# Reshaping a minibinder against shikimate kinase

Our target is shikimate kinase from Spirochaetota: MTHSGNIILLGMKHAGKTTVGKQLAKSLNRPFFDTDDCIRELSGKTPRELWAKEGAPLMMHWETKACEQVLKEYSTNNPNGSYCVLATGGGIADNTDACTILSKAGTLIFLSTELEILFERIQASAQKDGCLPPFLQGPDPHNAFNELFSRRTPIYAKLATVSIETGRNSPPQILKKIMDLLTDV

Our starting point is a 64-residue minibinder: MSREEIRAELRRLKQRKQALIARLQQIPRENPPGDEEGAEEAERLRAEIQRAFDRRQRLKEELQ

Let's begin with the site. On the target, it spans a helical patch at Ser103 and Lys104, strand residues Thr107 and Val162 to Ile164, and a helix bearing Lys177, Asp180 and Leu181. Both ends of the target's chain lie alongside. The binder meets this surface with two helices.

Every structure and outcome we discuss comes from computer prediction, and none has been measured in an experiment.

## 1. R29I, R46K and F53W

Our first candidate makes three swaps. Binder Arg29 rests against target Ser103 and Lys104, binder Arg46 grazes target Lys158 to Thr161, and binder Phe53 nestles among target Val162, Ile164, Lys177 and Leu181.

Together, these swaps in the binder are predicted to weaken binding greatly, so we keep the starting design. No reliable pose emerges. Tryptophan may be too bulky here, but we cannot separate the three effects.

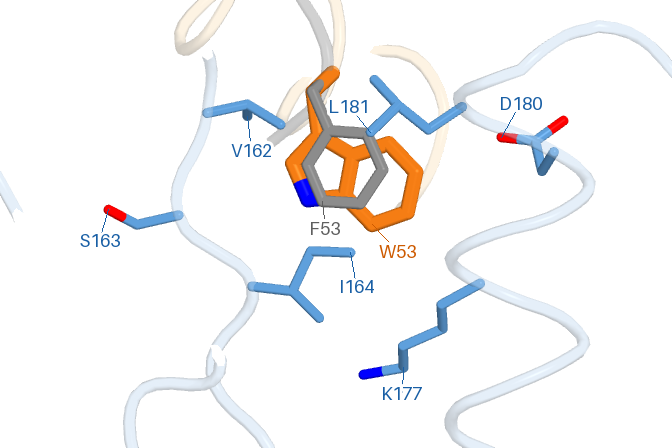
F53W, with the old side chain gray, the new one orange, and target residues including Val162, Ile164 and Leu181 blue. These views use one predicted model apiece and draw its polar contacts as dashes; the text counts only contacts that most of the models share.

## 2. K14R and R29D

Binder Lys14 leans on target Thr183, while binder Arg29 hydrogen-bonds to the backbone of target Ser103.

Against this target, the pair has essentially no predicted effect, and we leave it behind. Arg14 reaches target Asp184 and Val185, while Asp29 has no lasting partner. Either gain and loss cancel, or neither matters much.

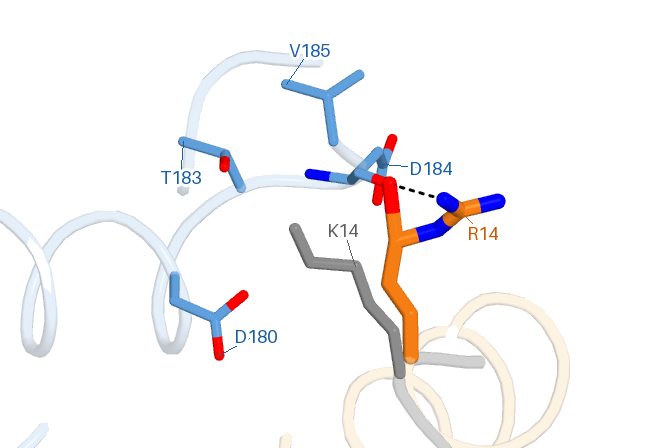
K14R beside target Asp180, Thr183, Asp184 and Val185.

## 3. R46E and I49M

Binder Arg46 and Ile49 only brush the target, around Thr161.

With these swaps, predicted binding is far down against the best design so far. The binder's placement becomes uncertain, so contacts cannot tell us why.

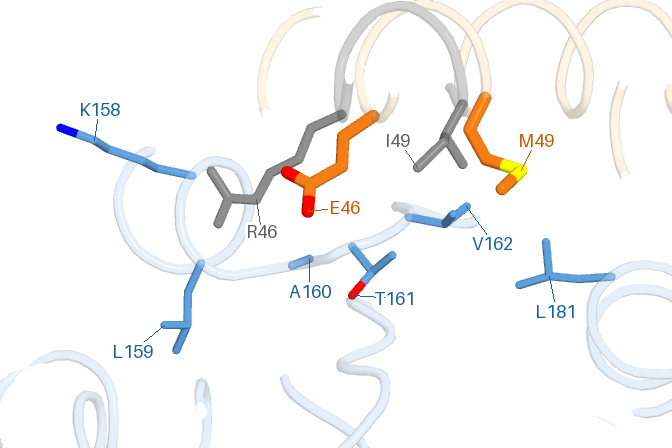
R46E and I49M near target Lys158 to Val162 and Leu181.

## 4. Q18R, I21K and R29Y

Binder Gln18 hydrogen-bonds to the target backbone at Thr183 and Asp184. Binder Ile21 skims target Leu181, and binder Arg29 meets target Ser103 and Lys104.

In the prediction, this change seems to hurt badly. We get no trustworthy pose, though a charged lysine beside the target's hydrophobic Leu181 is one plausible cost.

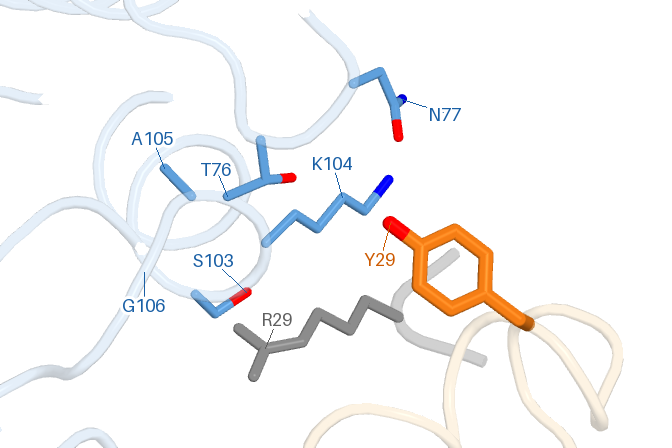
R29Y laid onto the earlier design's pose, near target Thr76, Ser103 and Lys104.

## 5. P28M and G38A

Neither Pro28, in the binder's first helix, nor Gly38, in its second, keeps in touch with the target.

These helix swaps are predicted to strengthen binding greatly, and we carry both forward. Met28 now lies against target Ser103, and binder Leu24 meets target Thr161. Ala38 makes no lasting contact. Proline and glycine both tend to destabilize helices, so steadier helices may contribute along with the new packing.

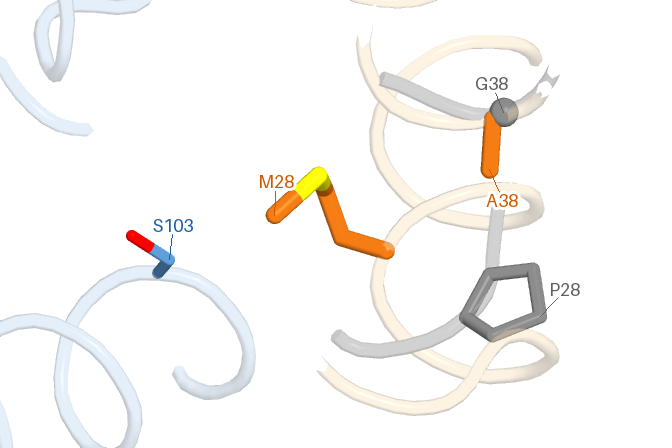
P28M and G38A with target Ser103, the old binder laid onto the new pose.

## 6. K14E and Q18N

Binder Lys14 and Gln18 now both touch and hydrogen-bond to target Asp184.

The computed verdict on this pair is unfavorable. Both new residues still make hydrogen bonds, but Glu14 puts negative charge beside that aspartate, and binder Arg56 loses its salt bridge to target Asp180. Repulsion is a likely contributor.

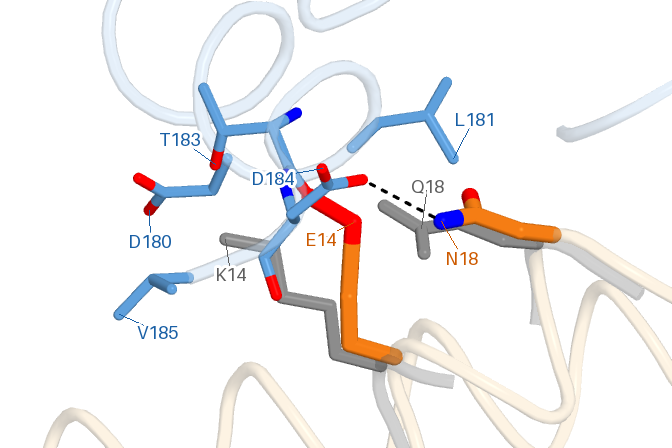
K14E and Q18N facing target Asp180, Thr183 and Asp184.

## 7. Q25N

Here is a single swap in the binder's first helix, where Gln25 hydrogen-bonds to target Thr107.

With Q25N, predicted binding is up on the best design so far, and we keep it. Asn25 preserves the bond, binder Ile21 settles onto target Leu181, and binder Asn31 gains a backbone hydrogen bond with target Lys104. Perhaps the shorter amide lets the surfaces draw closer.

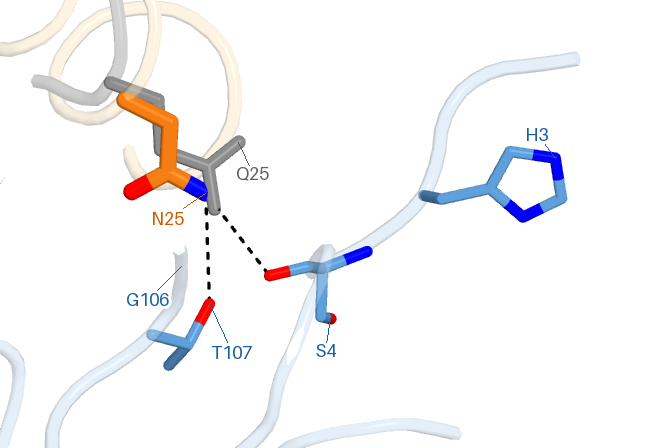
Q25N among target His3, Ser4, Gly106 and Thr107.

## 8. A22E and Q50N

Binder Ala22 has no regular partner. Gln50, on the binder's second helix, lies against target Ser163 and hydrogen-bonds to its backbone.

This change seems to hurt predicted binding severely, leaving no dependable pose. Asparagine may be too short to reach the target strand, although the added charge could also matter.

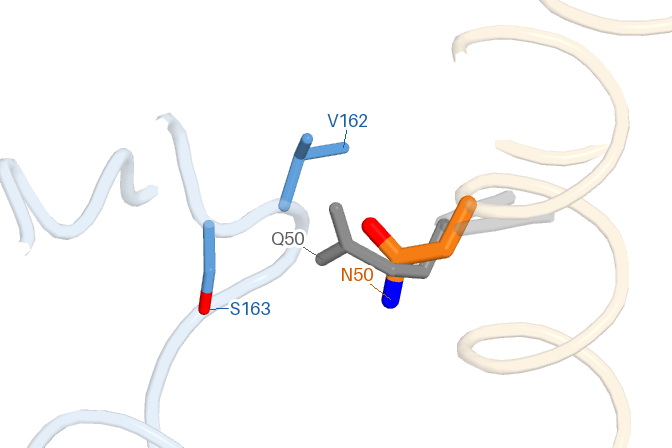
Q50N beside target Val162 and Ser163.

## 9. K14E, K17W and R56L

Binder Lys14 touches target Asp184, binder Lys17 contacts target Asp180 and Leu181, and binder Arg56 forms a salt bridge with that same Asp180.

These charge-altering swaps are predicted to weaken binding sharply. Without a credible pose, we can only infer that losing so much positive charge, while adding an acid and a bulky ring, suits this acidic patch poorly.

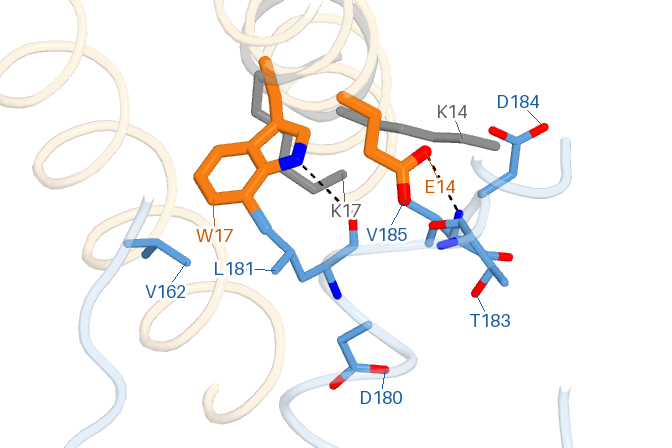
K14E and K17W near target Asp180, Leu181 and Asp184.

## 10. Q15A, K17E and M28N

Binder Gln15 has no stable contact. Binder Lys17 bonds to the backbone of target Asp180 and rests on Leu181, while binder Met28 engages target Ser103 and Lys104.

For this trio, the prediction is roughly no effect, so our best design stands. Glu17 only grazes target Leu181, and Asn28 retains just the backbone bond with target Lys104. New hydrogen bonds from binder Lys14 to the target backbone may compensate.

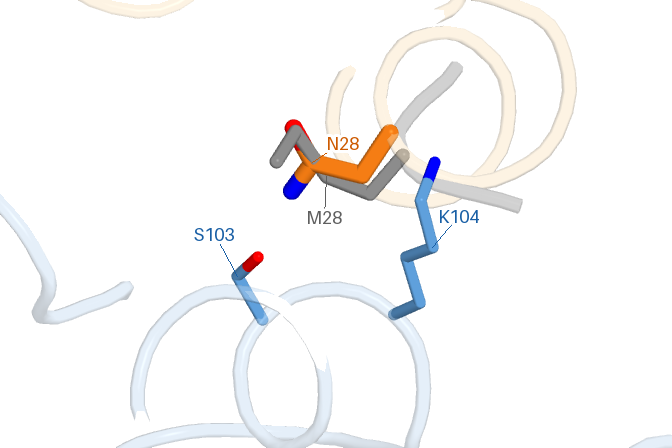
M28N beside target Ser103 and Lys104.

## 11. R29Q and Q50V

By now, binder Arg29 merely skims target Thr76 and Lys104. Binder Gln50 still bonds to the backbone of target Ser163.

With these swaps, modelled binding falls far below the best design so far, and the pose is unresolved. Valine's side chain cannot hydrogen-bond, so suspicion again falls on losing Gln50.

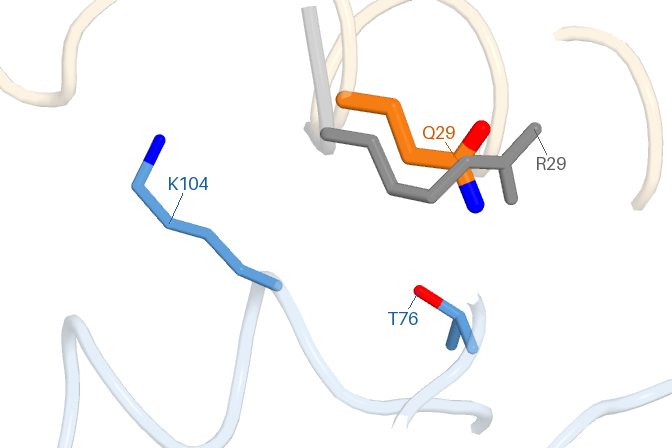
R29Q laid onto the earlier design's pose, with target Thr76 and Lys104.

## 12. M28E

Binder Met28 sits against target Ser103 and shares a backbone hydrogen bond with target Lys104.

The M28E change seems to hurt a great deal in the prediction. Yet Glu28 keeps both interactions, so the contacts don't explain it. One possibility is the cost of partly burying a charge.

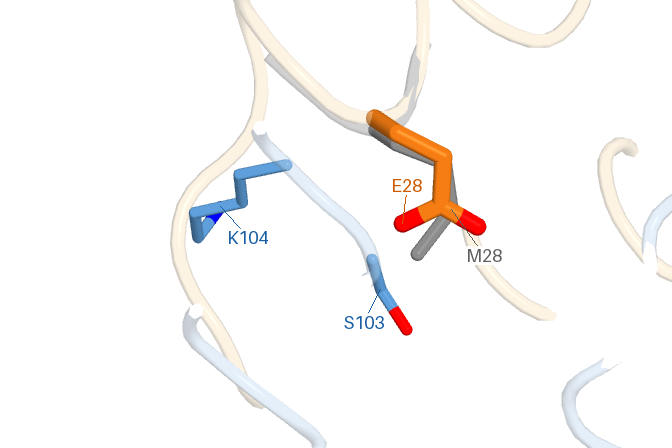
M28E next to target Ser103 and Lys104.

## 13. A22Q

We return to Ala22, on the binder's first helix, which has no persistent target contact.

This polar swap is predicted to leave binding about as it is, and we drop it. Gln22 finds no steady partner either, which probably explains the result.

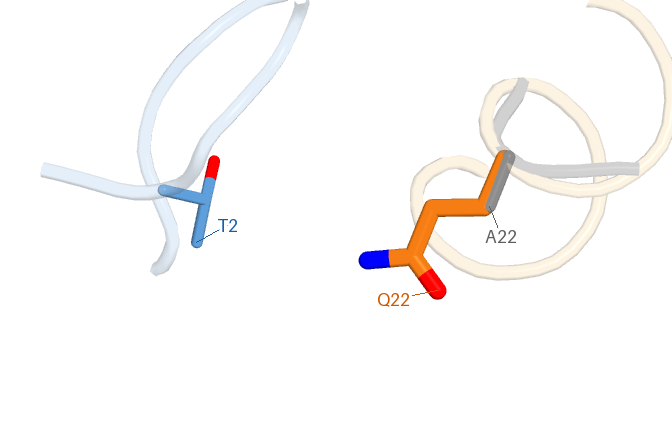
A22Q with target Thr2.

## 14. E4A, Q18K and R46K

Binder Glu4 has no lasting contact, binder Gln18 now just brushes target Thr183, and binder Arg46 grazes target Lys158 to Thr161.

Against the target, this set has no appreciable computed effect, and it is not kept. Still, Lys18 touches target His3 and forms a salt bridge with Asp184, while binder Lys46 engages target Lys158 and Ala160. Binder Pro33 leaves target Lys104, possibly offsetting those gains.

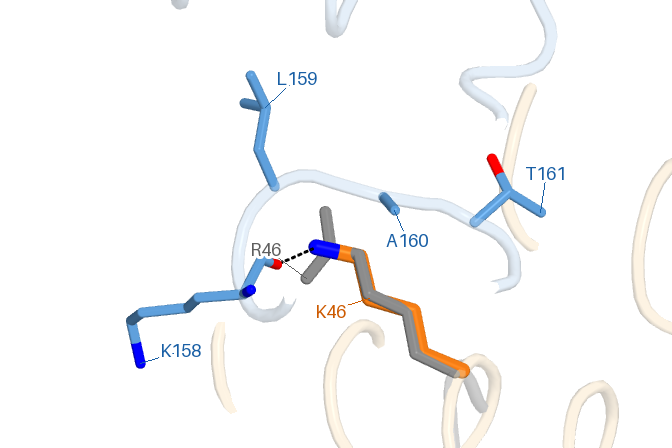
R46K alongside target Lys158, Leu159, Ala160 and Thr161.

## 15. K14H, Q18Y and N25G

Binder Lys14 rests on target Asp184, binder Gln18 skims target Thr183, and binder Asn25 bonds to target Thr107.

With this candidate, predicted binding is down against the best design so far. The new rings find the target's chain ends, but Gly25 loses the hydrogen bond, and binder Ile21, Asn31 and Pro33 lose contacts too. Glycine may both remove an anchor and loosen the helix.

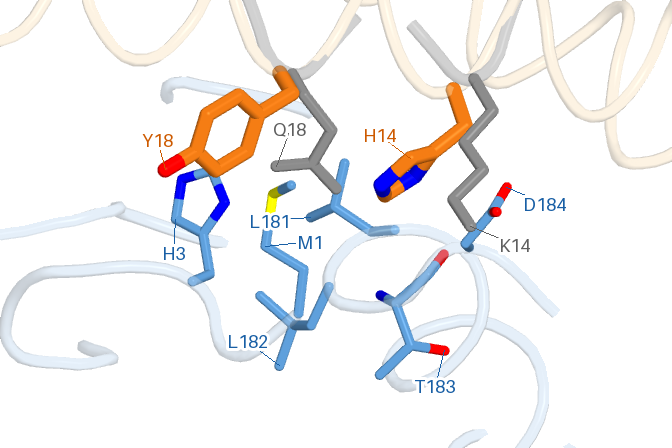
K14H and Q18Y near target Met1, His3, Thr183 and Asp184.

## 16. N31T and F53K

Asn31, in the binder's loop, has a backbone bond with target Lys104. Binder Phe53 occupies the largely hydrophobic patch around target Val162, Ile164 and Leu181.

This change seems to hurt modelled binding badly. Thr31 loses its contact. Lys53 gains a salt bridge to target Glu165 but keeps only Val162 among the ring's former partners. An ion pair is probably a poor substitute for that packing.

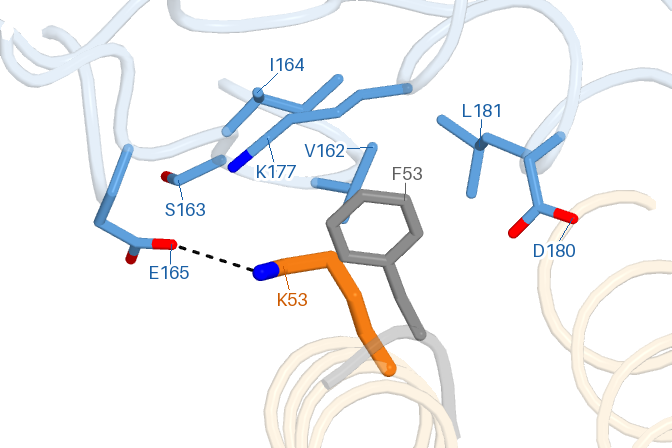
F53K among target Val162, Ile164, Glu165, Lys177 and Leu181.

## 17. M28L and F53W

Binder Met28 contacts target Ser103 and Lys104, and binder Phe53 sits in the patch we just visited.

These conservative swaps are predicted to weaken binding greatly. As in our first candidate, F53W comes with no reliable pose. That suggests a size limit, though tryptophan is never tested alone.

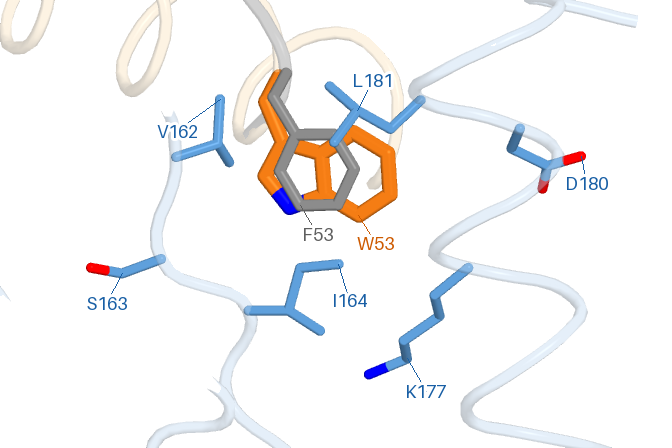
F53W with target Val162, Ile164, Lys177 and Leu181.

## 18. K17L, Q18K and R56L

Binder Lys17 contacts target Leu181 and the backbone of Asp180. Binder Gln18 grazes target Thr183, and binder Arg56 pairs with the charge of target Asp180.

The computed verdict is favorable, and we keep all three. Leu17 lies against target Leu181, and Leu56 against target Asp180. Lys18 touches target His3 and forms a salt bridge with Asp184. Since candidate 14 has those lysine contacts without a net gain, the leucines' packing may make the difference, but no swap is isolated.

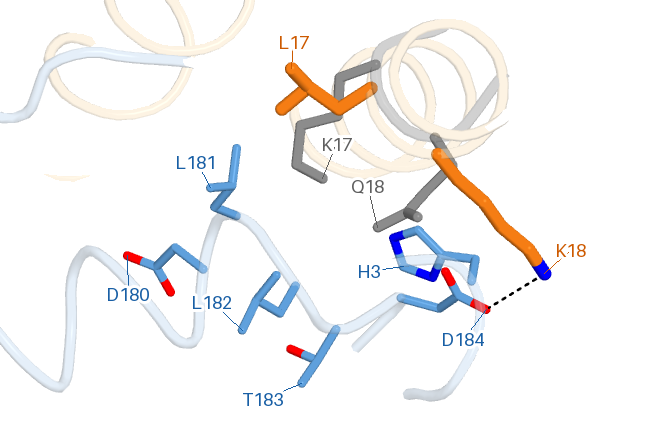
Q18K and K17L near target His3, Asp180, Leu181 and Asp184.

## What this target wants

The best design overall is candidate 18: MSREEIRAELRRLKQRLKALIARLNQIMRENPPGDEEAAEEAERLRAEIQRAFDRLQRLKEELQ

It carries K17L, Q18K, Q25N, P28M, G38A and R56L. It is predicted to bind far better than the start, with a confidently modelled interface.

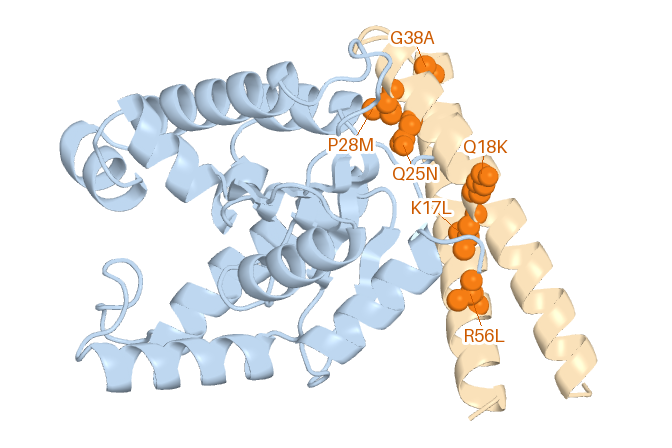
The whole final complex, with the target pale blue, the binder pale orange, and side chains that differ from the start as orange spheres.

So what should you take away? The predictions favor a hydrophobic center, with binder Phe53 against target Val162, Ile164, Lys177 and Leu181. Around it, binder Leu17 and Ile21 cover target Leu181, and binder Leu24 and Ile49 meet target Thr161.

They also favor amides of suitable reach: a short Asn25 on the binder for target Thr107, and a longer Gln50 for the backbone of target Ser163. At the target's acidic end, Asp180 and Asp184, they favor binder Lys14, Lys18 and Lys60, supported by Gln57 and Leu56. Binder Met28 and Ala38, both helix formers, are favored as a pair over proline and glycine.

The clearest thing to avoid is glutamate at binder position 28. More tentatively, because these swaps come in groups, the predictions disfavor replacing binder Phe53 or Gln50, and introducing Glu14, Lys21, Gly25 or the pair Glu46 and Met49.